A surface that mixes acidic side chains with aromatic and aliphatic ones poses an awkward chemical problem. A binder gains from covering the greasy parts, but any polar group it buries along the way gives up water and needs a new partner. The site considered here, formed mostly by helices and loops of a DUF3024 domain-containing protein from Alphaproteobacteria, has just this mixture.

Target sequence: MYDLRMLYDETVARIEAFDDANGGGVGSYKNKGSCHLYLLETEAPIARLKPTGNGDEVRLGYWSHRRKWEDIDDMGGVVMPLDDALEFIANEAIFWTWT

The binder is a 118-residue nanobody, starting from this sequence: QVQLVESGGGLVQAGGSLRLSCVVSGSISRTSIVGWYRQAPGKQRELVAAIGSGGSTNYVDSVKGRFTISKDNAKKTVYLQMNSLKPEDTADYFCNLREAFRPSVQVWGQGTQVTVSS

Here is the predicted structure of the unmutated complex.
Amino acid sequence: MYDLRMLYDETVARIEAFDDANGGGVGSYKNKGSCHLYLLETEAPIARLKPTGNGDEVRLGYWSHRRKWEDIDDMGGVVMPLDDALEFIANEAIFWTWT
Amino acid sequence: QVQLVESGGGLVQAGGSLRLSCVVSGSISRTSIVGWYRQAPGKQRELVAAIGSGGSTNYVDSVKGRFTISKDNAKKTVYLQMNSLKPEDTADYFCNLREAFRPSVQVWGQGTQVTVSS
């Protein structure tokens, strides 16, 4: 018996589409329900998107200079819909300054 | 080609203020991030402040409340307003432009020296 596993992950697909529109240098993968963004060139972590369970809302984390995932404290653990999160990541310097 | 030119450095008494300018020539993409970095003698270059293309800002803790990064899109200029300066702020200050999605696409300025005397 052949077991074909073709998993189309909509979140990953939306991230790839956004990346293609913005220069095409970001990879993503799922780990225990979270989606992790990283630079393809260096494999440096950019962001962690943790689903809240409400629609496509995600909680954002960044990879800090302490070499751990941290919430955005200035914004009180920021939660937003996926497309808004991607636009926020693209424009917020903290996700890119350690890459 | 993008080029960055810093200005506004100098000698200032502790408690004083300076405003650094970084003029960007060339095309700036929607995903560009402009940052100010500093390097004191014998130390590694460190981030001071950064501003995203949409205007969002980020600061290291040691300058929060004292330094402000801002931009003027019409002049293609990014500013660093430095208030309540301390001797430990003495460093060579560099402007950097970086592409969020393509980090190998980045440009450094030549730097401007800030010296804070006690």

Residues are numbered sequentially along each chain, not by an antibody scheme. All structures and binding outcomes here are computed predictions, with no affinity measurements behind them. Each variant is built on and compared with the best design so far, called the reference. The first reference is the starting design, which the model cannot place on the target with confidence.

What does F101->Y do in the binder's CDR3?

Result: The variant ranks lower. Tyrosine adds a hydroxyl to the aromatic ring, but neither version has a reliable pose, so no contact explains the drop.

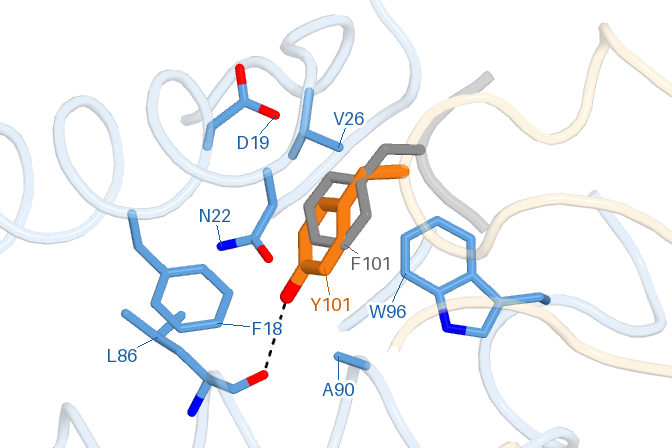
F101->Y near target F18, V26 and W96, with the old side chain gray, the new one orange and target residues blue. Each close-up shows one of several predicted models, with close polar atoms joined by dashes; the text goes by what most predictions agree on, which may be fewer bonds.

How does G54->L in CDR2 fare?

Result: Predicted affinity decreases. Leucine adds bulk and restricts a backbone that glycine leaves flexible. Either could matter, but the binding geometry is uncertain before and after.

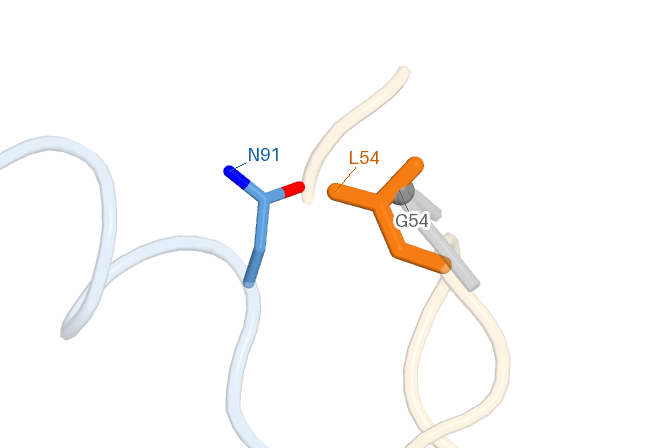
G54->L beside target N91.

What about G52->H, in the same loop?

Result: This substitution is expected to reduce affinity. A polar ring now stands where there was no side chain, and the nanobody still has no settled position from which to read a cause.

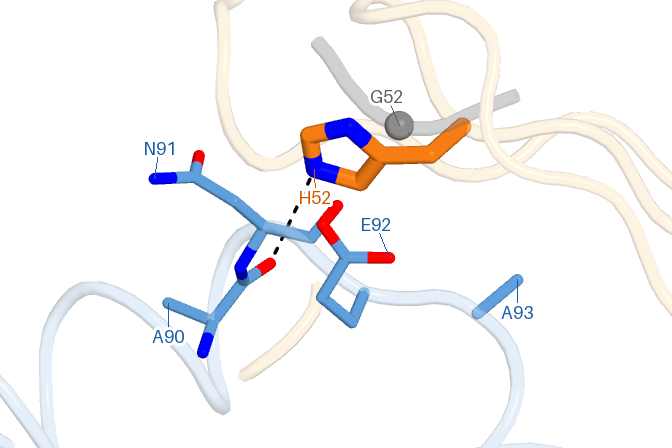
G52->H with target A90, N91, E92 and A93.

What happens when R98->H and F101->Y are combined in CDR3?

Result: The pair ranks lower, again without a dependable pose. The tyrosine is unfavorable alone, so this says little about the histidine.

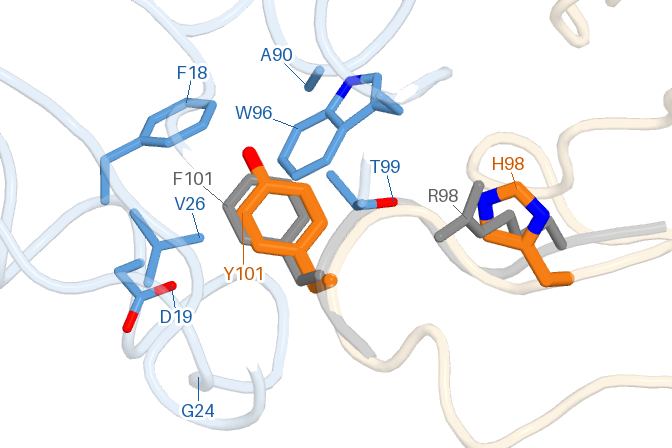
R98->H and F101->Y with target residues including F18, D19, W96 and T99.

How does the design respond to R30->I in CDR1 together with G54->H in CDR2?

Result: The combination is predicted to impair binding. It removes a positive charge and replaces a glycine, and with the placement unresolved, neither change can be singled out.

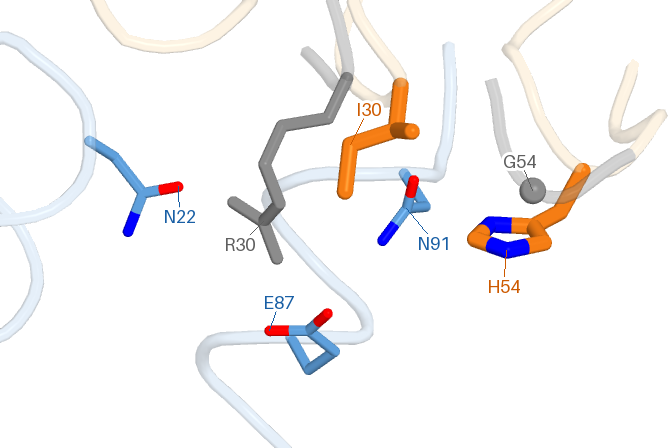
R30->I and G54->H with target N22, E87 and N91.

What is the effect of I33->W in CDR1?

Result: Predicted affinity falls. The much larger hydrophobic side chain yields no trustworthy complex, leaving the reason open. The starting design is still the reference.

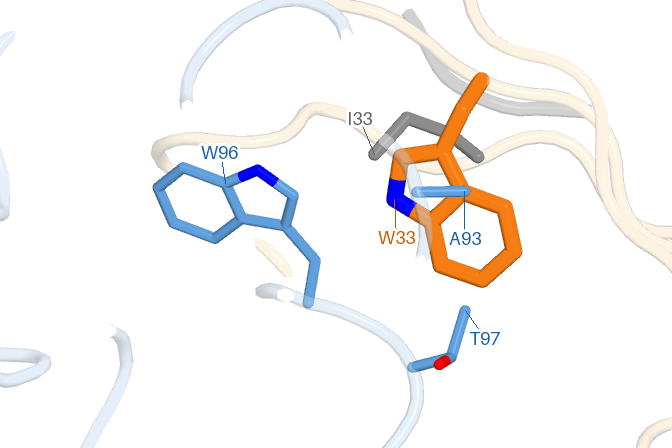
I33->W near target A93, W96 and T97.

What does N58->I do in CDR2?

Result: The variant ranks higher and becomes the reference. With asparagine the pose was uncertain; now there is a credible one, in which the binder's I58 rests against target A93, I94, T97 and W98. That patch is largely nonpolar, and a branched hydrocarbon can plausibly cover it more cheaply than an amide, which needs hydrogen-bond partners once buried.

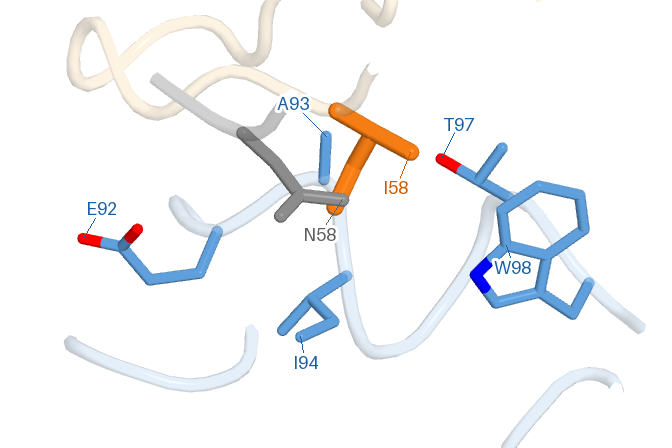
N58->I with target E92, A93, I94, T97 and W98.

How does T31->I in CDR1 compare?

Result: Predicted affinity is essentially unchanged, so T31 stays. Threonine only grazes target N22 and A90, whereas isoleucine sits firmly against them. Elsewhere, the binder's A100 reaches target A90, and its F101 forms backbone hydrogen bonds with target G24 and G25. However, binder S56 stops packing against target E92, and binder S104 loses its hydrogen bond to target E41. The gains and losses appear to cancel.

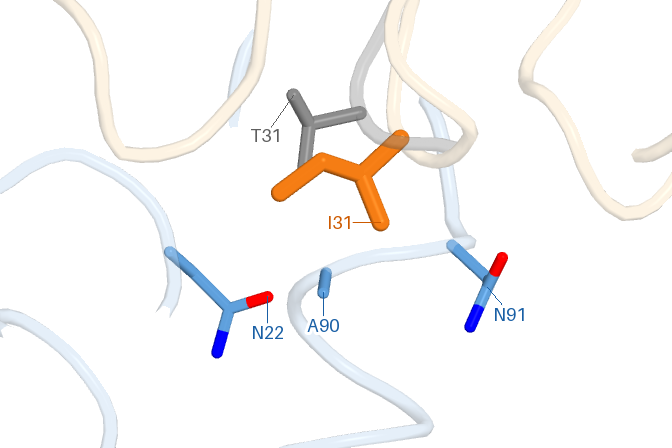
T31->I beside target N22, A90 and N91.

What follows from R30->P, next door in CDR1?

Result: This change is expected to reduce affinity and is set aside. The binder's arginine hydrogen-bonds to target N22 and forms a salt bridge with target E87, while proline merely brushes target N91. Losing a long, positive side chain that serves both an amide and an acid is the likely cost, although proline may also constrain the loop.

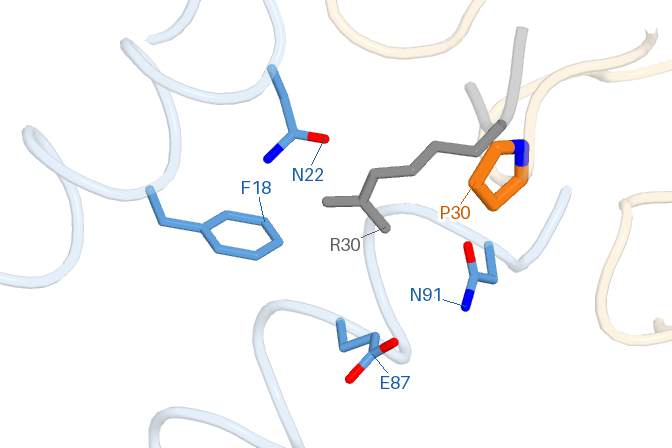
R30->P with target F18, N22, E87 and N91.

What does S53->G do in CDR2?

Result: Predicted affinity increases, and the glycine is carried forward. Serine's hydrogen bond to target N91 gives way to one directly between the two backbones. Binder T31 also settles against target A90, and binder S104 gains a backbone hydrogen bond to target E41. Removing the side chain seems to let the loop sit more snugly against the target's main chain.

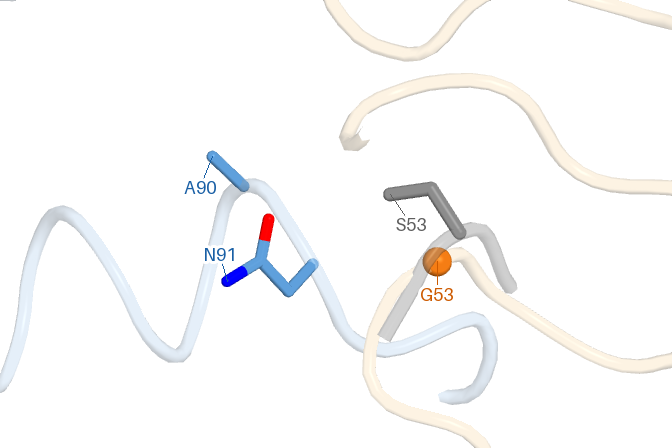
S53->G beside target A90 and N91.

How do R30->K in CDR1 and F101->E in CDR3 fare together?

Result: The variant ranks far lower, and the pose becomes unreliable. In the reference, binder R30 engages target N22 and E87, while binder F101 nestles among target F18, D19, N22, V26, A90 and W96. Lysine keeps the charge but lacks arginine's broad hydrogen-bonding head. Glutamate would bring a negative charge into a mostly hydrophobic pocket edged by an aspartate. The latter looks more disruptive, but the paired change cannot establish that.

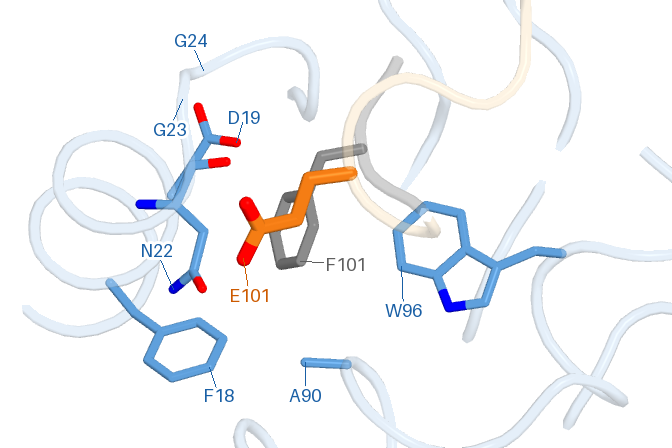
F101->E laid onto the reference pose, with target residues including F18, D19, A90 and W96.

What happens with F101->L alone?

Result: It is predicted to impair binding severely, and the model can no longer place the nanobody reliably. Leucine is hydrophobic too, so greasiness alone appears insufficient. The pocket probably needs the size and flat face of a ring to meet target F18 and W96.

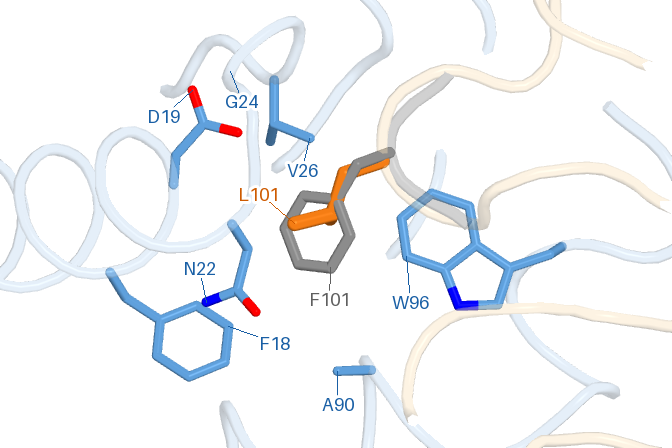
F101->L with target residues including F18, V26, A90 and W96.

And what about F101->W?

Result: The variant ranks lower, so phenylalanine stays. Tryptophan keeps the same pocket contacts, reaches target I89 and hydrogen-bonds to target D19, while binder S104 loses its backbone hydrogen bond to target E41. The larger ring may fit only by nudging CDR3 out of place. Extra contacts at one residue need not improve the whole interface.

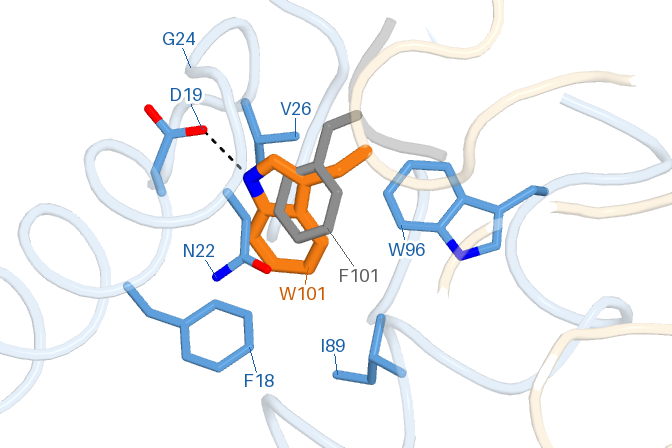
F101->W with target residues including F18, D19, I89 and W96.

What is the effect of S56->D in CDR2?

Result: The substitution is expected to enhance affinity, making this the new reference. Serine hydrogen-bonds to target E92 through both side chain and backbone. Aspartate instead lies against target E92 and A93 and hydrogen-bonds to the backbone of target A93 and I94, while binder F101 loses touch with target D19. Bringing a negative charge close to E92 should be unfavorable, so the new packing and backbone bonds presumably outweigh the repulsion.

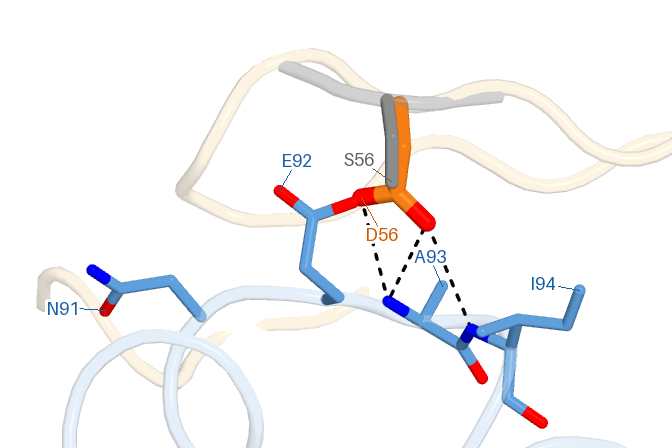
S56->D with target N91, E92, A93 and I94.

How does the design respond to V34->I in CDR1 together with D56->L in CDR2?

Result: Predicted affinity increases, and both substitutions are kept. Binder residue 34 makes no lasting target contact in either form. L56 gives up aspartate's hydrogen bonds but removes the charge repulsion, packs against target E92 and I94, and restores a backbone hydrogen bond to E92. Elsewhere, the binder's framework residue L47 meets target T97, its R98 hydrogen-bonds to the backbone of target W96, and its I58 loses contact with target A93. Leucine offers the more visible explanation, but an indirect contribution from I34 cannot be excluded.

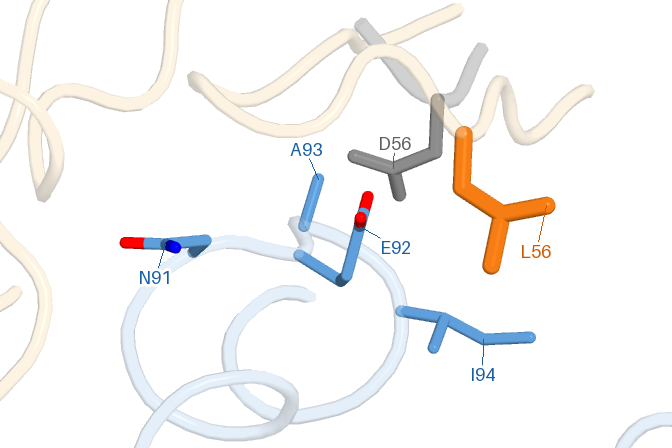
D56->L with target N91, E92, A93 and I94.

What do G52->S in CDR2 and R98->Y in CDR3 do together?

Result: The pair is expected to reduce affinity sharply, and no convincing pose remains. In the reference, binder G52 lightly touches target N91 and A93, and binder R98 bonds to the backbone of target W96. Serine might crowd that close approach, and tyrosine might fail to replace arginine's bond; their effects cannot be separated.

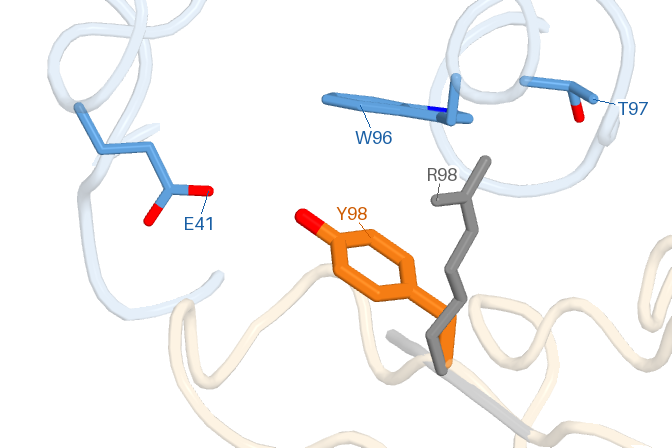
R98->Y laid onto the reference pose, with target E41, W96 and T97.

The best design overall carries V34->I, S53->G, S56->L (by way of aspartate) and N58->I. It ranks far higher than the start and has a confidently predicted interface.

Final sequence: QVQLVESGGGLVQAGGSLRLSCVVSGSISRTSIIGWYRQAPGKQRELVAAIGGGGLTIYVDSVKGRFTISKDNAKKTVYLQMNSLKPEDTADYFCNLREAFRPSVQVWGQGTQVTVSS

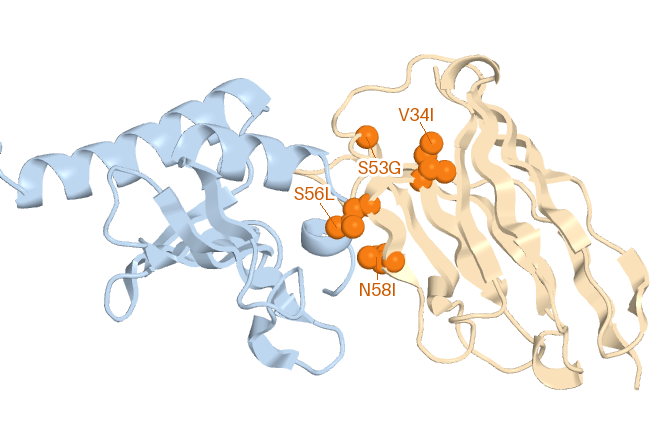
The final complex, with the target pale blue, the binder pale orange and side chains that differ from the start as orange spheres.

For this target, the predictions favor hydrophobic coverage in two places. The pocket around target F18, V26, A90 and W96 prefers phenylalanine at binder position 101. The patch around target I94, T97 and W98 suits aliphatic side chains: isoleucine at binder position 58, flanked by L47 and L56, though L56 is tested only alongside I34. Binder I33 and A100 add packing against target W96.

The favored polar contacts come from arginine at binder position 30, facing target N22 and E87, and glycines at 53 and 54, bonding backbone to backbone with target N91. Binder R98, S104 and D61 add hydrogen bonds to the target's W96 backbone, E41 and H65, respectively.

The predictions argue against leucine or tryptophan at binder position 101, proline at 30, and the pairs K30 with E101 and S52 with Y98. Tyrosine at 101, tryptophan at 33 and bulky residues at 52 or 54 are also disfavored, on the weaker evidence of designs without a reliable pose.